The target is a winged helix-turn-helix transcriptional regulator from Oscillospiraceae.

Target sequence: MGQEVLDAFWKSNDRIYNENTLLYHRLARACGLPDCAFWLLYTLRSEEAPLTQTQLSEQLSLPKQTVNSALKKLVEEGVLRLEAADGNLKNKRVCLTEAGEAFLRRTVDRVFGVESAAAARLTEEERSALVALSQKLLDAFRAETEAFLQTAAIGD

Starting nanobody, numbered sequentially along its chain: DVQLVESGGGLVQPGGSLRLSCAASGFTFSLYIMGWFRQAPGKEREFIGSILSADDFTFYAVSEKGRFTISRDNSKNTLYLQMNSLRPEDTAVYYCAAAKIKRGGVFDYWGQGTLVTVSS

Structure prediction before any mutation:
Amino acid sequence: MGQEVLDAFWKSNDRIYNENTLLYHRLARACGLPDCAFWLLYTLRSEEAPLTQTQLSEQLSLPKQTVNSALKKLVEEGVLRLEAADGNLKNKRVCLTEAGEAFLRRTVDRVFGVESAAAARLTEEERSALVALSQKLLDAFRAETEAFLQTAAIGD
Amino acid sequence: DVQLVESGGGLVQPGGSLRLSCAASGFTFSLYIMGWFRQAPGKEREFIGSILSADDFTFYAVSEKGRFTISRDNSKNTLYLQMNSLRPEDTAVYYCAAAKIKRGGVFDYWGQGTLVTVSS
Repeated sequence: MGQEVLDAFWKSNDRIYNENTLLYHRLARACGLPDCAFWLLYTLRSEEAPLTQTQLSEQLSLPKQTVNSALKKLVEEGVLRLEAADGNLKNKRVCLTEAGEAFLRRTVDRVFGVESAAAARLTEEERSALVALSQKLLDAFRAETEAFLQTAAIGD
Repeated sequence: DVQLVESGGGLVQPGGSLRLSCAASGFTFSLYIMGWFRQAPGKEREFIGSILSADDFTFYAVSEKGRFTISRDNSKNTLYLQMNSLRPEDTAVYYCAAAKIKRGGVFDYWGQGTLVTVSS
């Protein structure tokens, strides 16, 4: 495979990733939310059961302090409330208030609608192929990353 | 059991109008994204548009802009498609579909379809 073909592949892959990120940032702004708060609410709305503060930090791959600061603001705004988990006052469950539920119906649910409408323009075969190829590339990158890190010290 | 039953299909002349209905049962209608699709003979199923439950916010495929209107009546568990200025290329089986409101919700429930024929 020629070097110019490989360069075009990586450049296109990077552009697609960056444009997707920008589109979600624009959607977060349309919801009236900073990115962290947007993804926090998006994650809560995607789950069938309330998440704890720790589970949110893990799912978002963000420091607990960052998540807790965003949660505090959303609680002050009346969107969320914190509920003590049975016997655990330090790792509370994050719940929507009635006002928060109404807010998400006008915001995050519309974002789910955008995602659903975009996905509906693909066939099932096209969606399956996209997932399969994306996973194949990720697996290869993980393997090469792990091998490299075993033989190299970055930032030592 | 989830059921979606389309009705209102039939033969219509070019330039005419038709209103399709989809009666839904077996799930909490107001908690789902409802959508319309169509499939012409020999072609893949095509997305027409969808409508959110809570605020009736709608999405349309660009190709259907201005001719088709999607609406829903949550009190009757019914989805509608108003089609105007019909053309022979609109001839297809029209399907009602439902998706749970969630990240990238896929339309998991489908009706049997209703045939629309646009012909002189």

Every structure and outcome here comes from prediction, and none has been measured.

## Trial 1: I101L/R103E

We begin in the binder's CDR3, where Ile101 touches target Asp109, while Arg103 hydrogen-bonds to target Tyr42 and lies against Phe112. With I101L/R103E, predicted binding is stronger, and this becomes our reference, the best design so far.

Leu101 reaches target Phe112 as well as Asp109. Glu103 gives up the arginine's contacts and sits near the like-charged target Glu48. Leucine against an aromatic ring is a plausible gain, but we cannot separate the two mutations.

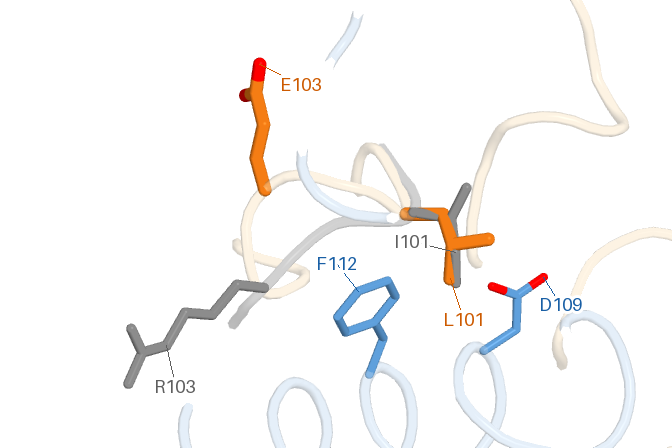
I101L/R103E near target Asp109 and Phe112, with the old binder laid onto the new pose, old side chains gray, new ones orange and target residues blue. The close-ups each come from a single predicted structure, whose polar contacts are dashed; the text follows the consensus of the predictions, so the two can differ.

## Trial 2: L101K/F107K

Next, lysines replace Leu101, which meets target Asp109 and Phe112, and Phe107, which covers target Ala120. The variant scores far below the reference and cannot be placed reliably on the target. Burying charges at these hydrophobic contacts probably costs too much.

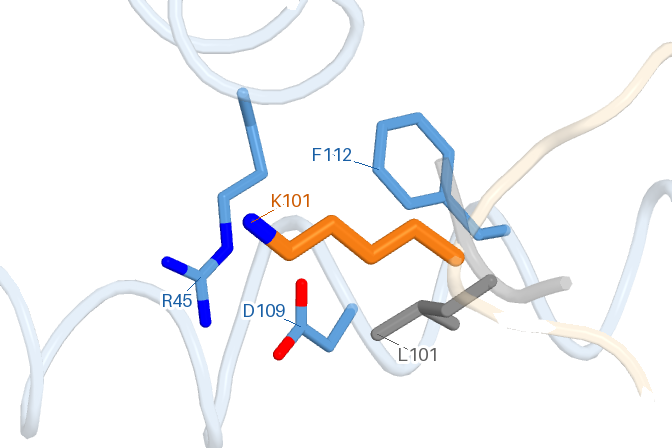
L101K beside target Arg45, Asp109 and Phe112.

## Trial 3: F59L

In CDR2, Phe59 lies across Gly113, Val114 and Ala117 of a target helix. F59L is predicted to bind more weakly.

Leucine no longer reaches target Ala117, and binder Asp55 loses its salt bridge to target Arg110. A broad ring seems to cover these small residues better than a branched chain does.

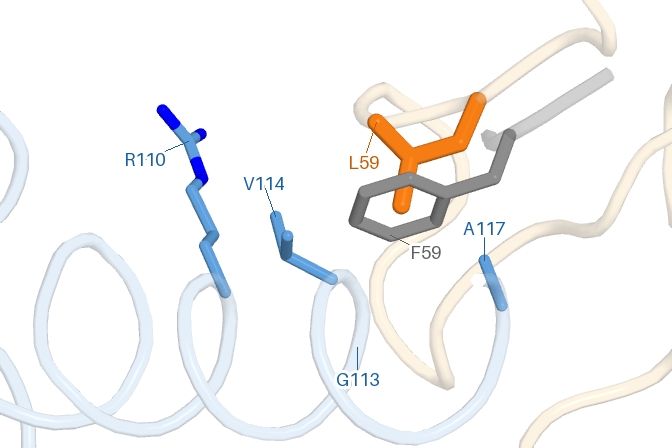
F59L with target Arg110, Gly113, Val114 and Ala117.

## Trial 4: D55I/G104A

Now we change that salt-bridging Asp55, along with CDR3's Gly104, which has no stable contact in the reference. D55I/G104A is predicted to be damaging.

Ile55 still touches target Arg110, and Ala104 meets target Phe112, Glu115 and Ser116. Perhaps the added contact cannot repay the lost charge pair, although the loop may also miss its flexible glycine.

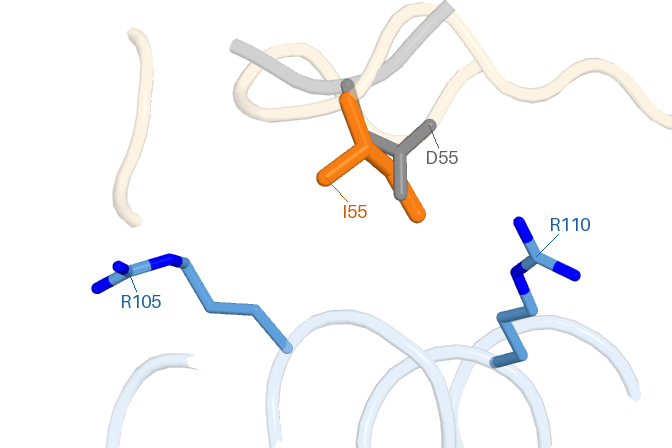
D55I near target Arg105 and Arg110.

## Trial 5: I33V/K102P

Ile33 in CDR1 only grazes target Phe112, Gly113 and Ser116, and Lys102 in CDR3 brushes the target from Arg45 to Glu48. Predicted binding with I33V/K102P is far weaker.

No dependable pose emerges, and such light contacts hardly explain why. Proline may distort CDR3, or Ile33 may support its neighbours.

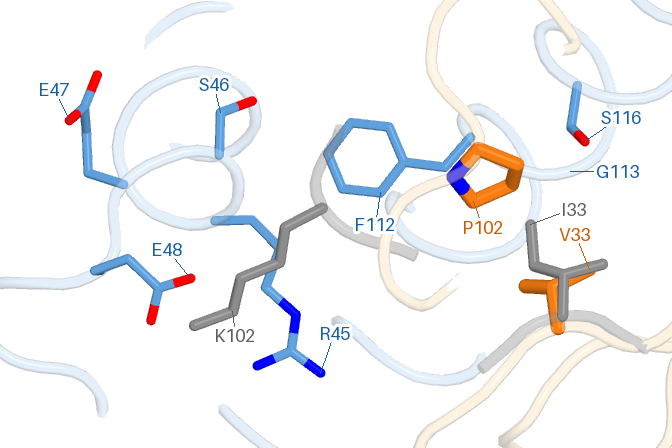
I33V/K102P laid onto the earlier design's pose, with target Arg45 through Glu48, Phe112, Gly113 and Ser116.

## Trial 6: L101H

What about histidine in place of Leu101, against target Asp109 and Phe112? L101H scores below the reference.

Histidine keeps the Phe112 contact but loses Asp109. Because this mutation comes alone, we can infer that the site prefers an aliphatic side chain to a polar ring.

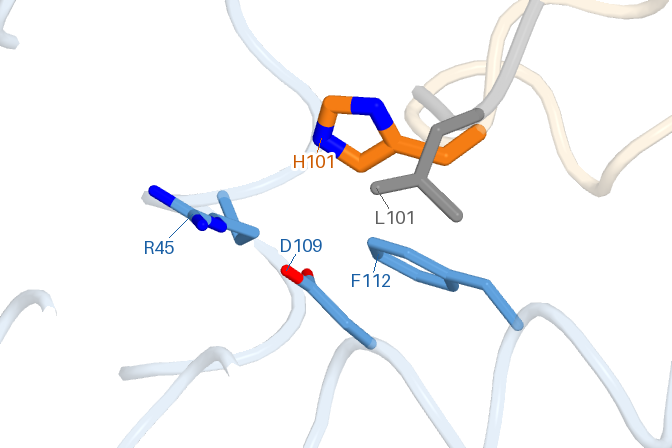
L101H alongside target Arg45, Asp109 and Phe112.

## Trial 7: L101I/D108G

Here the same leucine, touching target Asp109 and Phe112, returns to isoleucine, and CDR3's Asp108, with no regular target partner, becomes glycine. The pair is predicted to be tolerated, scoring about level, so the reference stays.

Ile101 loses Asp109. Meanwhile, binder Lys102 meets target Glu47 and Glu48, hydrogen-bonding to the former's backbone, and binder Glu103 escapes the charge of Glu48. These shifts may cancel out.

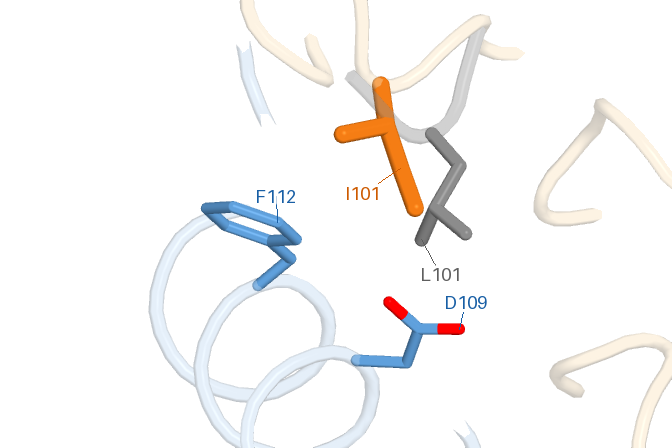
L101I with target Asp109 and Phe112.

## Trial 8: L101D/F107Y

This time Leu101, beside target Asp109 and Phe112, becomes aspartate, and Phe107, over target Ala120, becomes tyrosine. The variant is predicted to bind far more weakly, with no convincing placement.

An acid next to target Asp109 would plausibly bring repulsion while removing hydrophobic contact, though tyrosine's hydroxyl could also contribute.

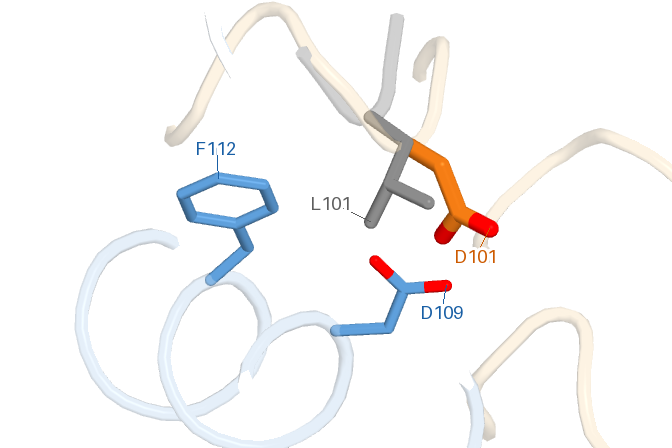
L101D near target Asp109 and Phe112.

## Trial 9: G105H

Gly105 in CDR3 hydrogen-bonds through its backbone to target Ser116. G105H is predicted to be advantageous and becomes the reference.

Histidine preserves that bond, nestles against target Phe112, Glu115 and Ser116, and hydrogen-bonds to Glu115. Binder Glu103 also comes into contact with target Glu48. The ring apparently fills vacant space with chemistry suited to both aromatic and polar neighbours.

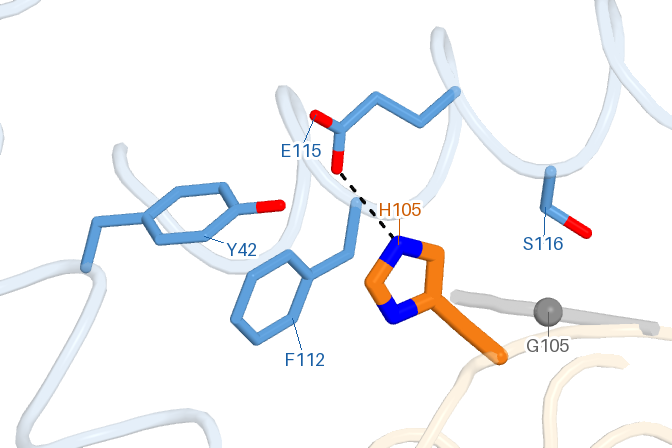
G105H among target Tyr42, Phe112, Glu115 and Ser116.

## Trial 10: L101I/H105Q

Glutamine now replaces His105 at target Phe112, Glu115 and Ser116, and isoleucine replaces Leu101 at target Asp109 and Phe112. Together they score far below the reference.

Gln105 hydrogen-bonds to target Tyr42, Glu115 and, through its backbone, Ser116, but fits closely against only Phe112. Ile101 loses target Asp109, and binder Lys102 shifts from target Arg45 to Glu47. Since L101I is tolerated alongside D108G, losing the ring is the likelier cause, though it is not isolated.

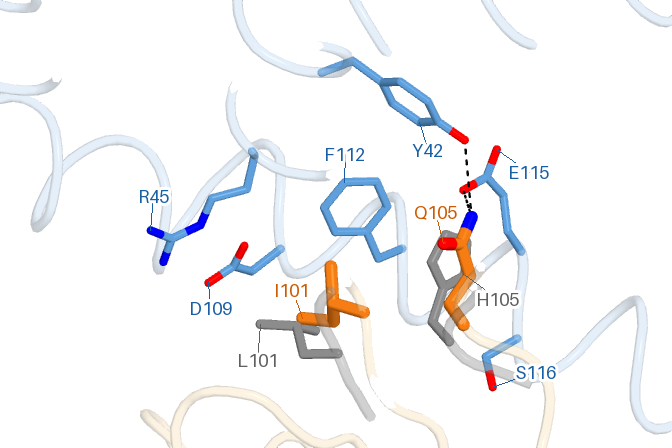
L101I/H105Q with target Tyr42, Arg45, Asp109, Phe112, Glu115 and Ser116.

## Trial 11: H105W

Suppose His105, against target Phe112, Glu115 and Ser116, becomes tryptophan. Predicted binding is weaker.

Yet tryptophan retains those contacts and hydrogen bonds, and adds target Tyr42 and Ser46. The contacts do not explain this result; the larger ring may strain the fit.

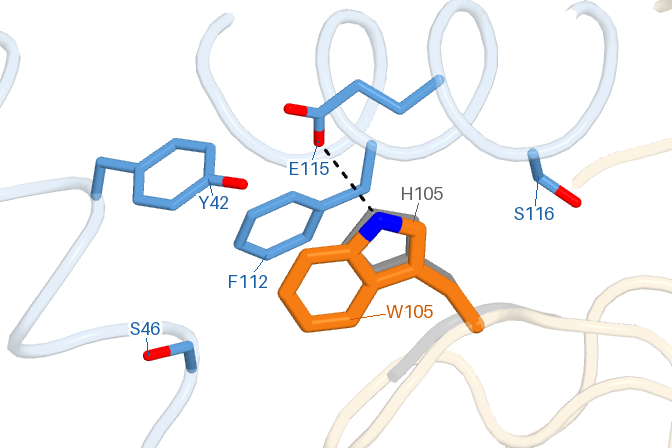
H105W among target Tyr42, Ser46, Phe112, Glu115 and Ser116.

## Trial 12: S53P/K102R

Ser53 in CDR2 makes no lasting target contact, while Lys102 rests against target Arg45 despite their shared charge. S53P/K102R is predicted to bind more tightly, and we carry both mutations forward.

Arg102 remains near Arg45, but hydrogen-bonds to the target backbone at Arg45 and Glu47 and touches Glu48. Its guanidinium group seems well suited to backbone carbonyls. Pro53 still has no steady partner but could stiffen CDR2, so either mutation may contribute.

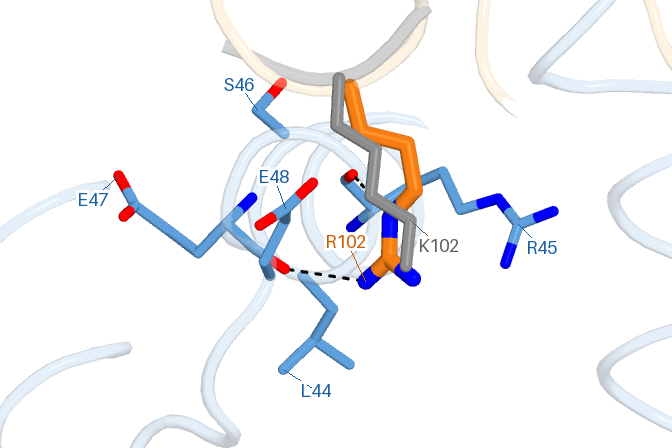
K102R beside target Leu44 through Glu48.

## Trial 13: L52F/H105L

Leu52 in CDR2 leans on target Arg110, and His105 holds its place at target Phe112, Glu115 and Ser116. L52F/H105L is predicted to be severely damaging, leaving the pose uncertain.

Leucine cannot reproduce histidine's side-chain hydrogen bonding, and phenylalanine may crowd Arg110. Either could account for the drop.

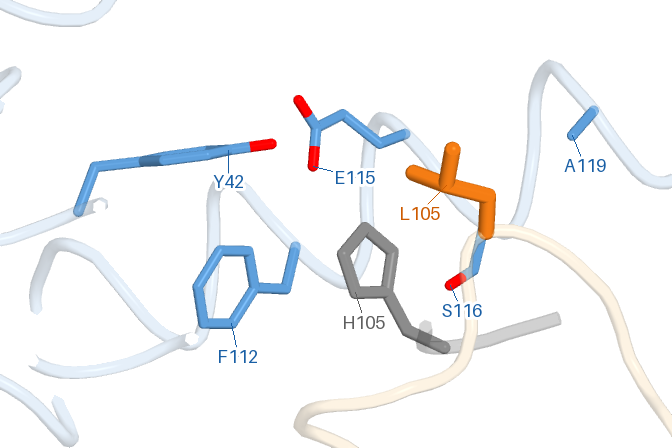
H105L with target Tyr42, Phe112, Glu115, Ser116 and Ala119.

## Trial 14: F57N/H105Y

Phe57, another CDR2 neighbour of target Arg110, becomes asparagine, while His105, bonded to target Glu115, becomes tyrosine. Predicted binding is much weaker.

Asn57 hydrogen-bonds to target Arg110 and the backbone of target Arg105. However, Tyr105 loses the Glu115 bond and its contact with target Phe112. Binder Ala54 leaves target Arg105, Asp55 loses its salt bridge, and Arg102 loses its bond to target Arg45. The new bonds apparently cannot offset this wider disruption.

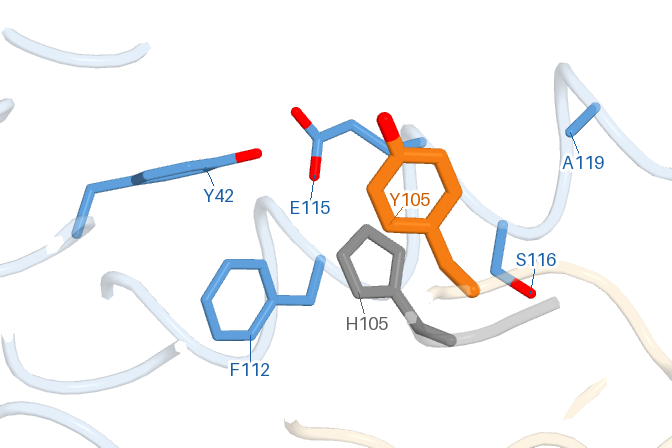
H105Y near target Tyr42, Phe112, Glu115, Ser116 and Ala119.

## Trial 15: F59L/F107N

Binder Phe59 spans target Gly113, Val114 and Ala117, and binder Phe107 covers target Ala120. F59L/F107N scores far below the reference.

Leu59 retains only Val114, and Asn107 finds no consistent partner. Framework Phe47 also loses target Ala120, and binder Lys100 loses a salt bridge to target Glu48. F59L alone is already unfavourable, and removing a second ring probably compounds the loss.

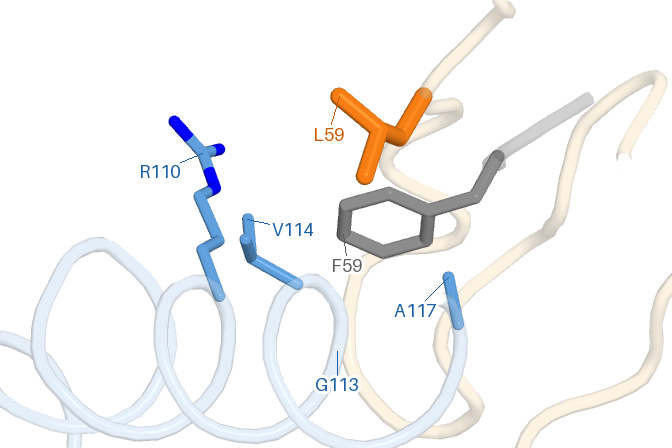
F59L beside target Arg110, Gly113, Val114 and Ala117.

## Trial 16: L101S/E103R

Serine takes over from Leu101 at target Asp109 and Phe112, and Glu103, beside target Glu48, reverts to arginine. This design is predicted to bind far more weakly, without a trustworthy pose.

On charge alone, arginine should suit Glu48. Serine's small, polar side chain is a plausible culprit, consistent with the other polar replacements at 101, but arginine may share the blame.

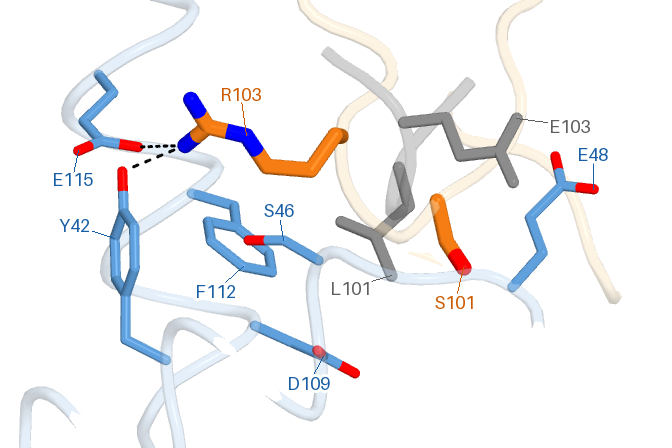
L101S/E103R with target Tyr42, Ser46, Glu48, Asp109, Phe112 and Glu115.

## Trial 17: L52D/R102S

Binder Leu52 contacts target Arg110, and binder Arg102 bonds to the target backbone at Arg45 and Glu47. L52D/R102S is predicted to be strongly damaging, and no reliable complex results.

Serine is probably too short to replace arginine's bonds. Aspartate might pair with Arg110, but sacrifices leucine's hydrophobic surface. We cannot tell which matters more.

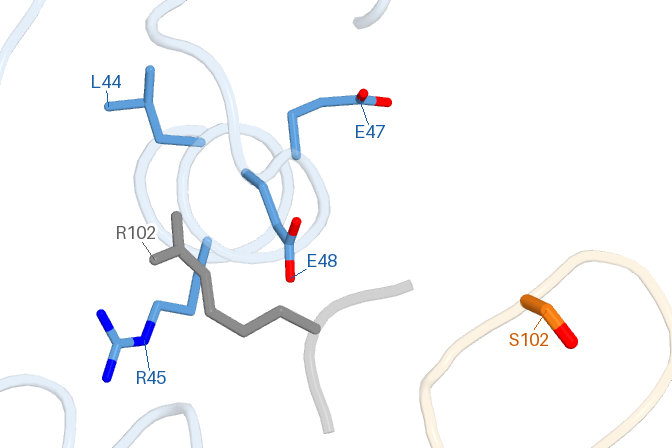
R102S laid onto the earlier design's pose, with target Leu44, Arg45, Glu47 and Glu48.

## What the target wants

The best design comes from trial 12. It carries S53P/I101L/K102R/R103E/G105H, scores far above the start, and has a confidently predicted interface.

Final sequence: DVQLVESGGGLVQPGGSLRLSCAASGFTFSLYIMGWFRQAPGKEREFIGSILPADDFTFYAVSEKGRFTISRDNSKNTLYLQMNSLRPEDTAVYYCAAAKLREGHVFDYWGQGTLVTVSS

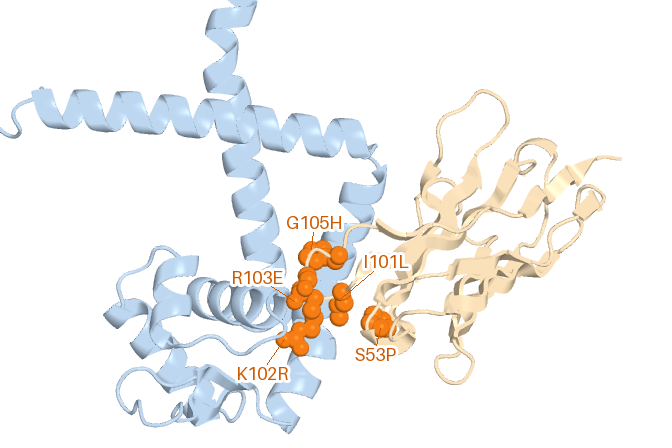
The whole final complex, with the target pale blue, the binder pale orange and side chains that differ from the start as orange spheres.

The predictions favor aromatic cover over the target helix from Gly113 to Ala120, supplied by binder Phe59 and Phe107 alongside the untested framework residues Phe37 and Phe47. Around target Arg110, they favor keeping the binder's Asp55 salt bridge, flanked by hydrophobic Leu52 and Phe57.

In CDR3, they favor an aliphatic residue at 101 against target Phe112, arginine at 102 reaching the target backbone (introduced together with Pro53), and histidine at 105, a compact ring that hydrogen-bonds to target Glu115. The evidence is cleanest at binder positions 59, 101 and 105, where mutations are tested alone.

They argue against polar or charged residues at 101, stripping the rings from 59 and 107, and enlarging histidine at 105. Extra contacts alone do not ensure stronger predicted binding.